# A minibinder for a GNAT family protein, one change at a time

The surface this binder covers lies on a GNAT family protein from Actinomycetes. It combines hydrophobic side chains from several strands and a neighbouring helix with a border rich in charged residues. The binder is a small helical protein of 69 residues.

Target sequence: MRLEPLGPAVLDPYWAFLGDAEGRRLTGTHAEFTRDQAATWLATRGDQRDRVDWAAIRTTDGAFLGEAVITDLDPVNESASYRIALSGPGVLGRGHGTEITRMVVAHALDTVGLYRLSLEVYDHNPRAHRVYTKCGFREEGRLRGALLWEGQRHDAVLMSILRTDPRPLG

Starting binder sequence: MTIEEHMAKMTPVQRKRMEELLPLAEAIYAKYRALGYGDNLKPDDLEPADRRIIRLMHFEIAKTGIEPQ

Modelled complex:
Amino acid sequence: MRLEPLGPAVLDPYWAFLGDAEGRRLTGTHAEFTRDQAATWLATRGDQRDRVDWAAIRTTDGAFLGEAVITDLDPVNESASYRIALSGPGVLGRGHGTEITRMVVAHALDTVGLYRLSLEVYDHNPRAHRVYTKCGFREEGRLRGALLWEGQRHDAVLMSILRTDPRPLG
Amino acid sequence: MTIEEHMAKMTPVQRKRMEELLPLAEAIYAKYRALGYGDNLKPDDLEPADRRIIRLMHFEIAKTGIEPQ
Repeated sequence: MRLEPLGPAVLDPYWAFLGDAEGRRLTGTHAEFTRDQAATWLATRGDQRDRVDWAAIRTTDGAFLGEAVITDLDPVNESASYRIALSGPGVLGRGHGTEITRMVVAHALDTVGLYRLSLEVYDHNPRAHRVYTKCGFREEGRLRGALLWEGQRHDAVLMSILRTDPRPLG
Repeated sequence: MTIEEHMAKMTPVQRKRMEELLPLAEAIYAKYRALGYGDNLKPDDLEPADRRIIRLMHFEIAKTGIEPQ
């Protein structure tokens, strides 16, 4: 896997990714975009100060698999938030999320020098939870009833990894 | 990838930020080299203000992509 700047070059696969129903369900994404709004979003990602949005590209075939994001950069407290969303037939359950997450953790903690990287994962998404656990993230709390999806309430599990934490082999 | 190769992939806004950060980062690396730190300079070795500058620079570089190891 490689991470490239998320930008206009991937508009077509990004548009399909935004419309993926399972991806939307697992990430709790209620927002709806027009194609023009998606194009504007992609055109402005490179200029953002306190976040970075990457396109996740499979190196074997150049396929766009989804996005990886660092948000809420706090340079004083040396922290940020992490998010990943992959979609498409045969993409989930192939180790791609683990590979990408290890790449981001290593860059964020070892190269950028952040002390803490944190995330939220909804309780109806156990695959993502397993990925984060394998990468060394630890649970630290729960936001009760944080998501309403198709008439059901879901908790958001809070997880984090610190620069000093062990990183299971990847 | 060299710093020049990263900067070629930056937007004008990102490049302007890097042009401000680079001289500061170079001065910081020179300072720690003079104190005897070599290739093993780690984030925790830097004074907080210096570490913040180096961190911001590396964050801007990361925006241009992360390659497989």

The binder's third helix lies across target Val52, Leu73 and Val112, and the tail that follows runs beside the target's first strand, near Leu3 and Trp54. The start of the binder's second helix meets target Gly46, Asp47 and Arg49. All structures and outcomes here are computed, and none rests on a binding measurement. Each candidate is made from the best design so far and compared with it.

## 1. p.Phe59Tyr

Binder Phe59, in the third helix, nestles among target Asp50, Arg51, Val52, Ile70, Leu73 and Val112. Tyrosine here is predicted to be severely damaging, and the binder can no longer be placed reliably. The added hydroxyl probably finds neither room nor a hydrogen-bond partner in this largely hydrophobic pocket.

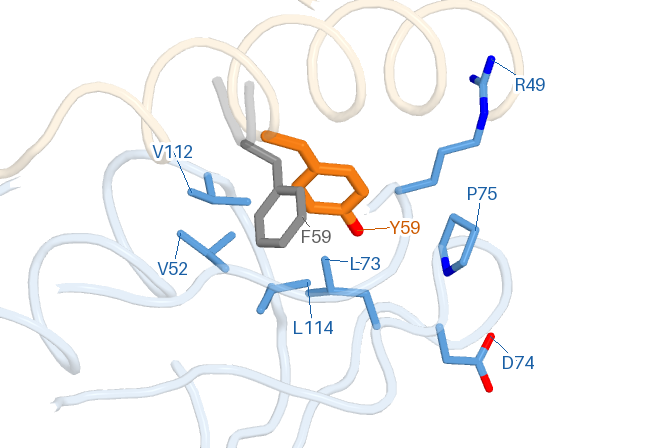
The p.Phe59Tyr change, with the old side chain gray, the new one orange and target residues, including Val52, Leu73 and Val112, blue. Throughout, dashed lines are the polar contacts of just the one model drawn; the description keeps to bonds found in a majority of the models.

## 2. p.Glu67Asp

In the binder's tail, Glu67 rests against target Arg2. Shortening it to aspartate is predicted to be harmless, though no gain. Asp67 only grazes target Arg2 and Met103, and binder Arg51 comes near the like charge of target Arg163. The original packing seems to matter little, and the change is not kept.

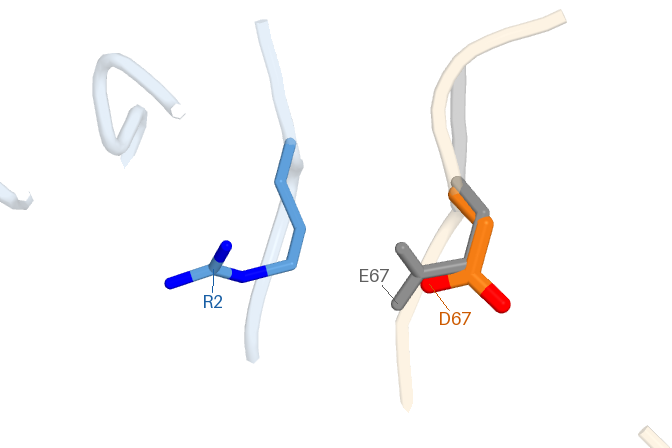
The p.Glu67Asp change beside target Arg2.

## 3. p.Gln14Ser

Gln14, in the binder's second helix, touches target Gly46 and hydrogen-bonds to its backbone. With serine, the candidate is about as likely to bind, by the model. Ser14 scarcely reaches Gly46, and elsewhere contacts with target Leu114, Ile70 and the Arg49 backbone lapse. The glutamine's hydrogen bond appears dispensable, but the starting design stays.

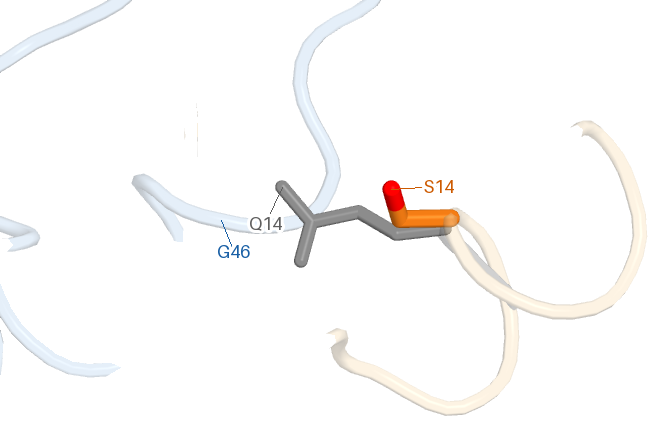
The p.Gln14Ser change next to target Gly46.

## 4. p.Ile66Ala

Ile66, in the binder's tail, pairs its backbone with that of target Leu3 while nestling against Leu3, Trp54, Met103 and His107. Alanine is predicted to diminish binding sharply, and no dependable complex emerges. A methyl group probably leaves this hydrophobic hollow too empty to hold the tail.

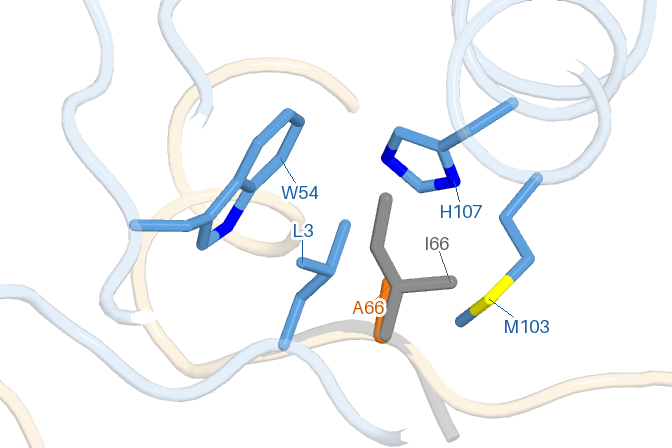
The p.Ile66Ala change among target Leu3, Trp54, Met103 and His107.

## 5. p.Lys63Arg

From the third helix, binder Lys63 lies along target Val52 and hydrogen-bonds to the backbone of Gln48 and Arg49. Arginine makes the candidate less likely to bind, by the model, and leaves its placement uncertain. Since the charge is preserved, the likely difficulty is shape: a broad, flat guanidinium group may not fit where lysine's compact amino group meets the carbonyl oxygens.

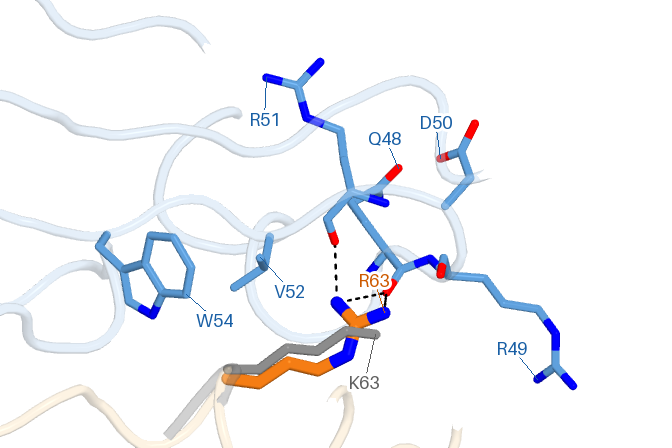
The p.Lys63Arg change with target Gln48, Arg49 and Val52.

## 6. p.Lys63Asp

This candidate puts a short, acidic side chain where binder Lys63 reaches past target Val52 to the backbone of Gln48 and Arg49. The change is predicted to be very harmful, with no trustworthy arrangement to inspect. Aspartate cannot donate lysine's hydrogen bonds, and carbonyl oxygens probably repel its charge.

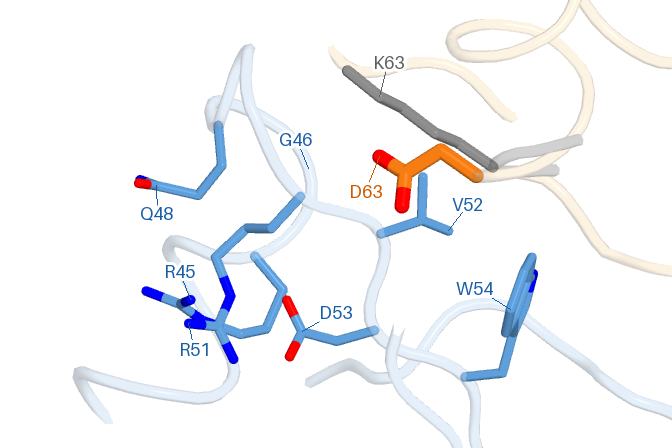
The p.Lys63Asp change near target Gln48, Arg51 and Val52.

## 7. p.Ile66Leu

Leucine keeps the size of binder Ile66, which contacts target Leu3, Trp54, Met103 and His107, but moves its branch point. The modelled interface deteriorates. Leu66 retains the backbone pairing and trades Met103 for target Val104, while binder Gln14 loses its hydrogen bond and binder Arg55 some of its packing. The hollow apparently discriminates by shape as well as hydrophobicity.

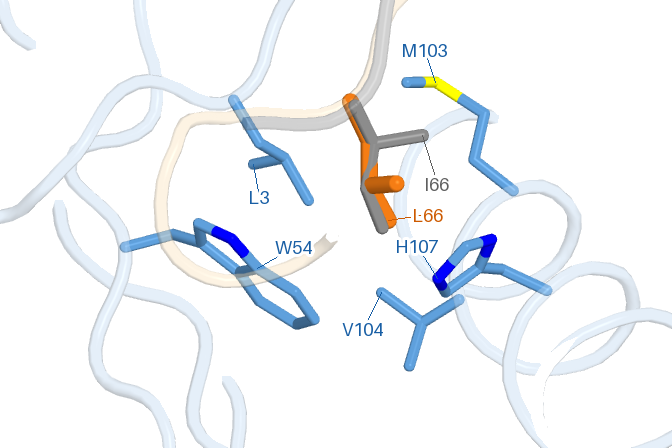
The p.Ile66Leu change among target Leu3, Trp54, Met103, Val104 and His107.

## 8. p.Ile66Phe

Here an aromatic ring replaces binder Ile66 against target Leu3, Trp54, Met103 and His107. The substitution is predicted to diminish binding. Phe66 keeps those neighbours and adds target Val104, but binder Pro68 shifts from target Met1 and Arg2 to Met103, and binder Gln14 loses its hydrogen bond. The ring may fit only by displacing the tail, so a local gain can carry a cost nearby.

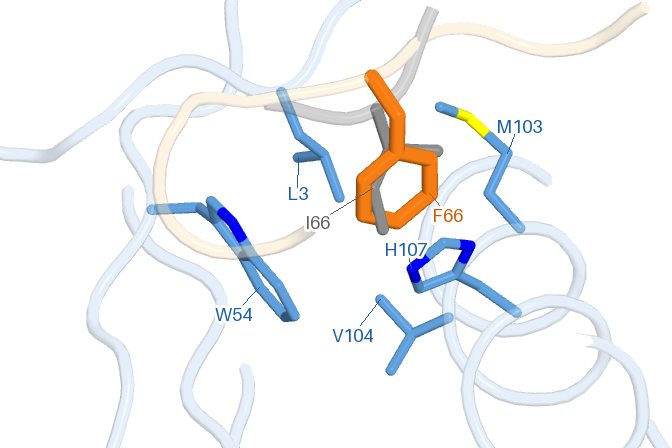
The p.Ile66Phe change with target Leu3, Trp54, Met103, Val104 and His107.

## 9. p.Lys63Glu

Glutamate reverses the charge of binder Lys63 while keeping much of the length that spans target Val52 to the Gln48 and Arg49 backbone. By the model, this candidate is far less likely to bind, and its position is unresolved. As aspartate fares similarly, extra reach does not seem to compensate for an acidic tip that donates no hydrogen bond.

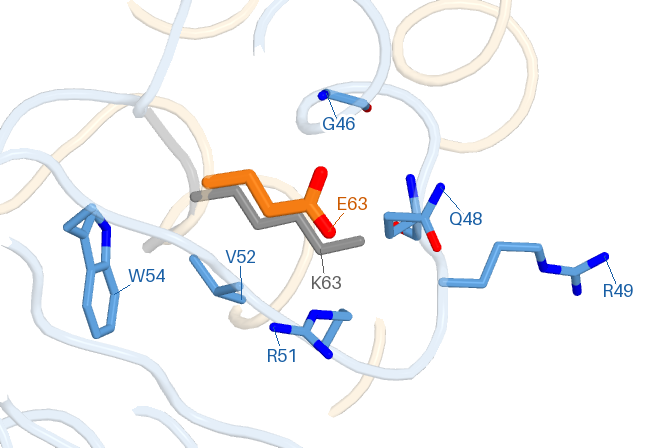
The p.Lys63Glu change near target Gln48, Arg49 and Val52.

## 10. p.Ile66Tyr

Tyrosine brings a ring and a hydroxyl to the spot where binder Ile66 meets target Leu3, Trp54, Met103 and His107. It is predicted to be highly damaging. Unlike phenylalanine, it yields no credible complex, suggesting that the hydroxyl adds crowding or the cost of burying a polar group.

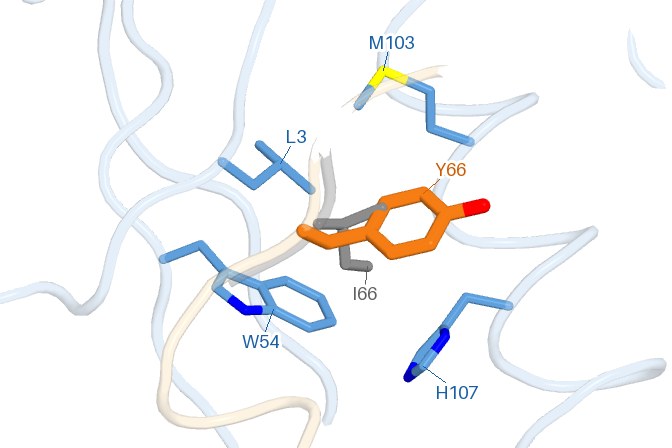
The p.Ile66Tyr change among target Leu3, Trp54, Met103 and His107.

## 11. p.Lys63Val

Binder Lys63, with its packing against target Val52 and its bonds to the Gln48 and Arg49 backbone, becomes a small hydrophobic residue. The change is predicted to diminish binding greatly, and the binder finds no well-defined position. Valine cannot make those bonds, so the trouble with the acidic replacements probably goes beyond repulsion to the loss of a long, positive donor.

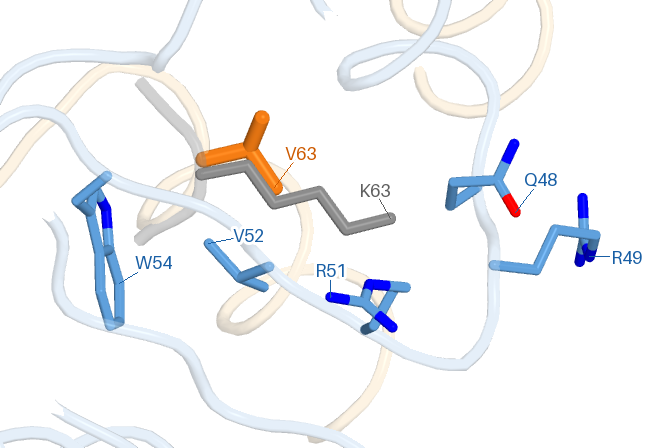
The p.Lys63Val change beside target Gln48, Arg49 and Val52.

## 12. p.Phe59Arg

Arginine takes the place of binder Phe59 in the pocket lined by target Val52, Ile70, Leu73 and Val112. The candidate is much less likely to bind, by the model, and its contacts cannot be read reliably. Burying a charge is probably costly here. Together with tyrosine, this points to a pocket that prefers a wholly nonpolar occupant.

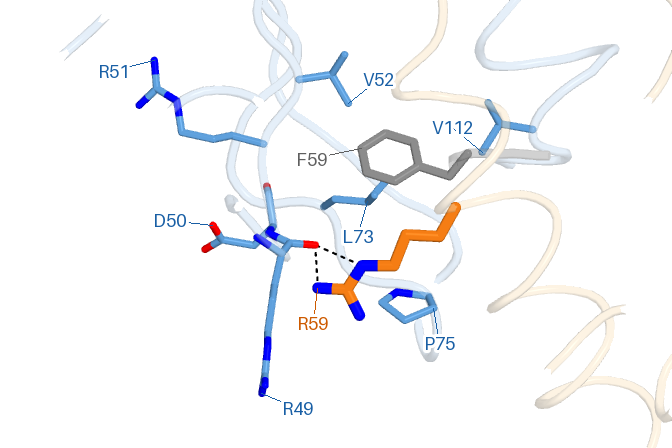
The p.Phe59Arg change with target Arg51, Val52, Leu73 and Val112.

## 13. p.Arg17Pro

Binder Arg17, in the second helix, hydrogen-bonds to the backbone of target Asp47 and lies against target Arg49 despite their like charges. Proline is predicted to be very harmful, leaving the complex ill defined. It removes the side-chain donor and, lacking an amide hydrogen, may also disrupt the helix. This candidate cannot separate those effects.

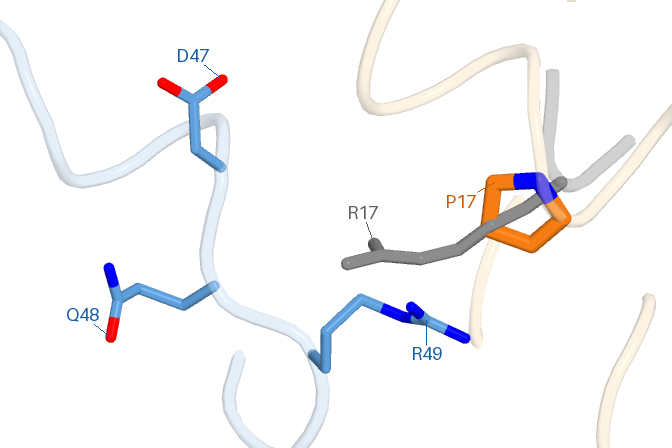
The p.Arg17Pro change opposite target Asp47, Gln48 and Arg49.

## 14. p.Pro68Ile

Near the tip of the binder's tail, Pro68 sits against target Met1 and Arg2. With isoleucine, the modelled interface deteriorates. Ile68 contacts target Met103 instead, so proline's rigid ring may help keep the tail along the first strand. The starting design remains the best design so far.

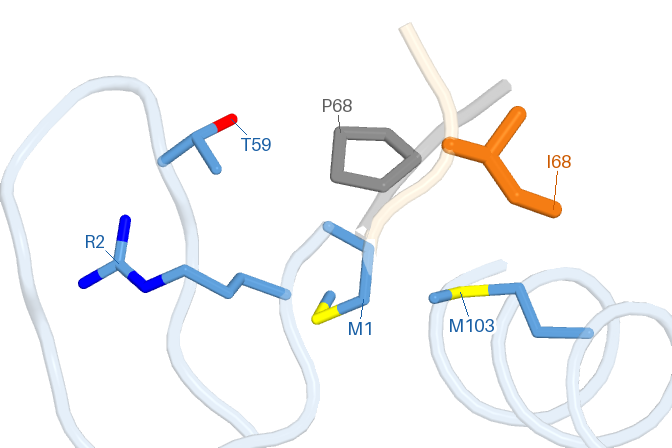
The p.Pro68Ile change with target Met1, Arg2 and Met103.

## 15. p.Ala62Ser

Ala62, in the binder's third helix, hydrogen-bonds through its backbone to target Trp54. Serine is predicted to boost binding, and it is carried forward. Ser62 keeps that bond and now touches target His107. Binder Arg52 also meets target Pro75, although some packing with target Gly113, Val112 and Met103 is lost. The slightly larger side chain may fill a gap where a polar histidine makes a hydroxyl acceptable.

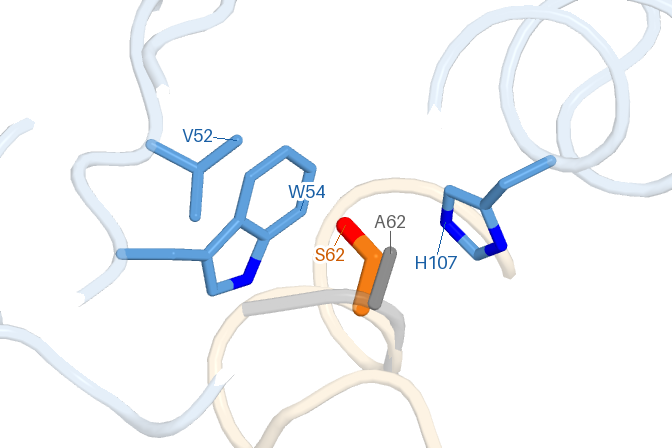
The p.Ala62Ser change among target Val52, Trp54 and His107.

## 16. p.Thr11His

In the Ser62 design, binder Thr11, just before the second helix, hydrogen-bonds to target Asp47. Histidine is predicted to be harmful. His11 leans on target Gly46 and Asp47 without that bond, and binder Gln14 loses its hold on Gly46. The bulkier ring probably spoils a close polar fit, and threonine stays.

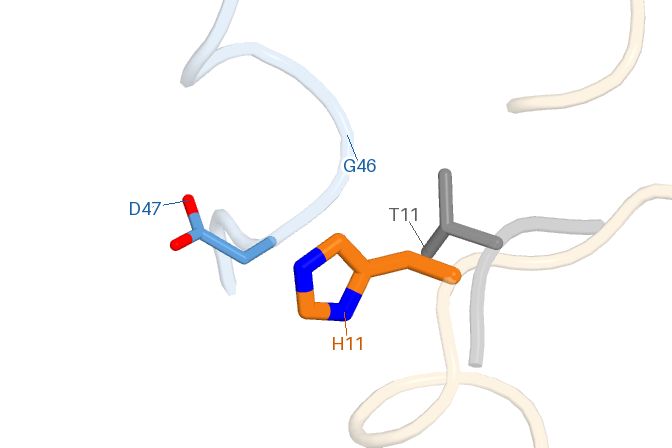
The p.Thr11His change beside target Gly46 and Asp47.

## 17. p.Gly65Tyr

Binder Gly65, in the loop after the third helix, only brushes target Leu3, Glu4, Pro5 and Trp54. With tyrosine, the modelled interface deteriorates severely. Tyr65 does settle against Glu4 and Pro5, so the contacts do not explain the result. Perhaps this turn needs backbone angles that glycine adopts most easily.

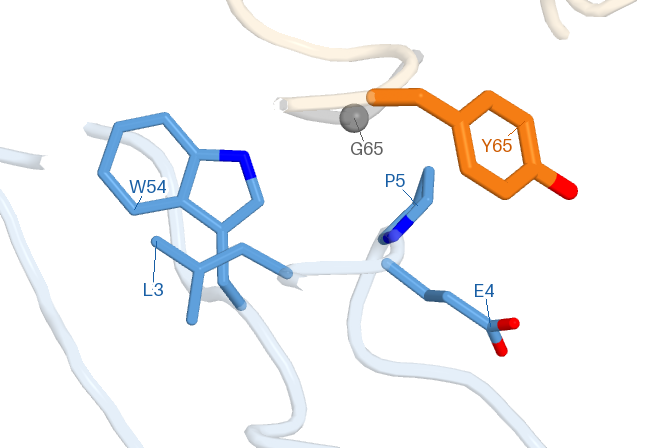
The p.Gly65Tyr change near target Leu3, Glu4, Pro5 and Trp54.

## 18. p.His58Leu

In the Ser62 design, His58 of the binder's third helix rests on target Thr111. Leucine is predicted to be advantageous and joins Ser62 in the best design so far. Leu58 contacts target Val112 instead, plausibly a better hydrophobic match. Meanwhile binder Arg55 gives up its salt bridge to target Glu78 and its bond to the Pro75 backbone, turning to the Val112 backbone and Gly113.

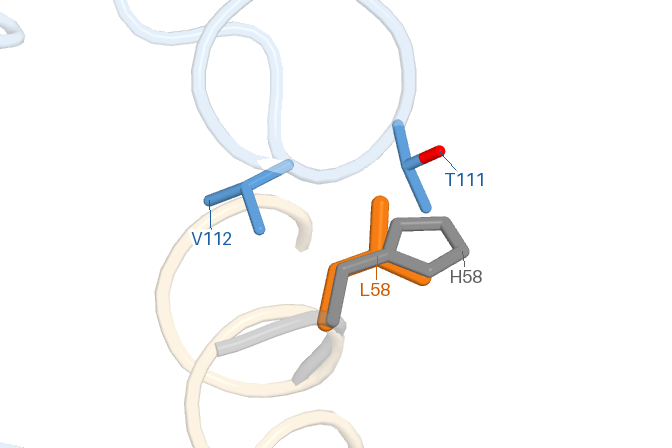
The p.His58Leu change against target Thr111 and Val112.

## 19. p.Arg55Ile

One helical turn from Leu58, binder Arg55 now lies against target Val112 and Gly113 and hydrogen-bonds to the Val112 backbone. Isoleucine makes the candidate more likely to bind, by the model, and is kept. Ile55 contacts target Glu78, Val112, Gly113 and Leu114, while target Arg163 gains packing from binder Pro43 and a nearby like charge in binder Arg51. With the arginine's salt bridge already gone, nonpolar packing probably outweighs the lost hydrogen bond.

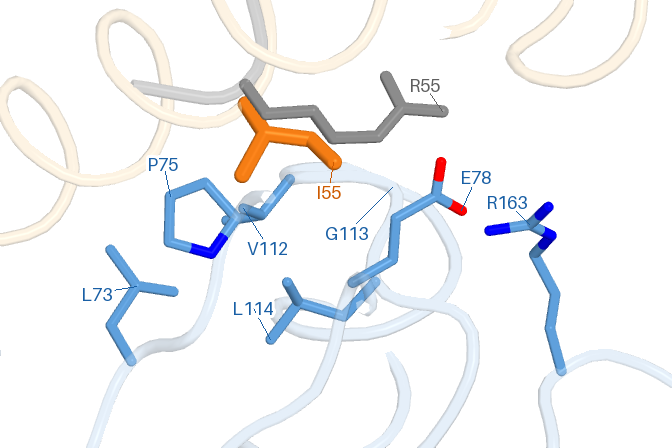
The p.Arg55Ile change with target Glu78, Val112, Gly113 and Leu114.

## The resulting design

The best design overall is p.Arg55Ile/p.His58Leu/p.Ala62Ser. By the model, it is far more likely to bind than the starting design, and its interface is predicted with confidence.

Final binder sequence: MTIEEHMAKMTPVQRKRMEELLPLAEAIYAKYRALGYGDNLKPDDLEPADRRIIILMLFEISKTGIEPQ

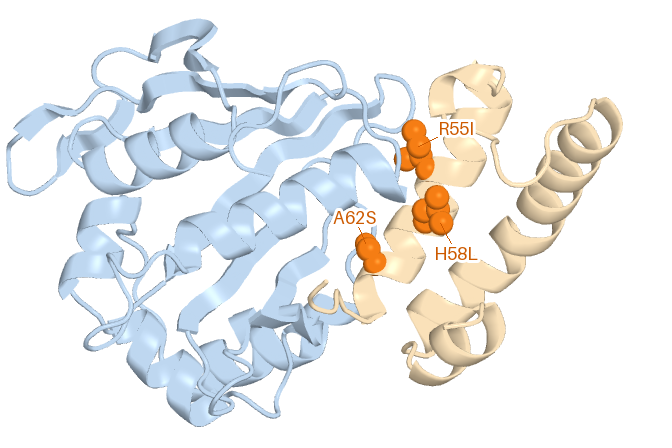
The whole final complex, with the target pale blue, the binder pale orange and the side chains of p.Arg55Ile/p.His58Leu/p.Ala62Ser as orange spheres.

## What this target wants from a binder

The predictions favor an interface anchored by binder Phe59, Lys63 and Ile66. Position 59 suits a nonpolar ring against target Val52, Ile70 and Leu73, without a hydroxyl or charge. Position 63 suits lysine, which reaches the target backbone at Gln48 and Arg49; arginine falls short of it, and acids or valine fall much further. Position 66 suits isoleucine beside target Leu3 and Trp54, ahead of leucine or phenylalanine and far ahead of alanine or tyrosine.

The predicted gains lie along the binder's third helix: serine at 62 beside target His107, and aliphatic side chains at 58 and 55 around target Val112, although Ile55 is assessed only alongside Leu58 and Ser62. At the edges, binder positions 14 and 67 tolerate the shorter polar residues tried. The predictions favor keeping binder Thr11, Arg17, Gly65 and Pro68, and above all avoiding proline at 17 or a bulky ring at 65.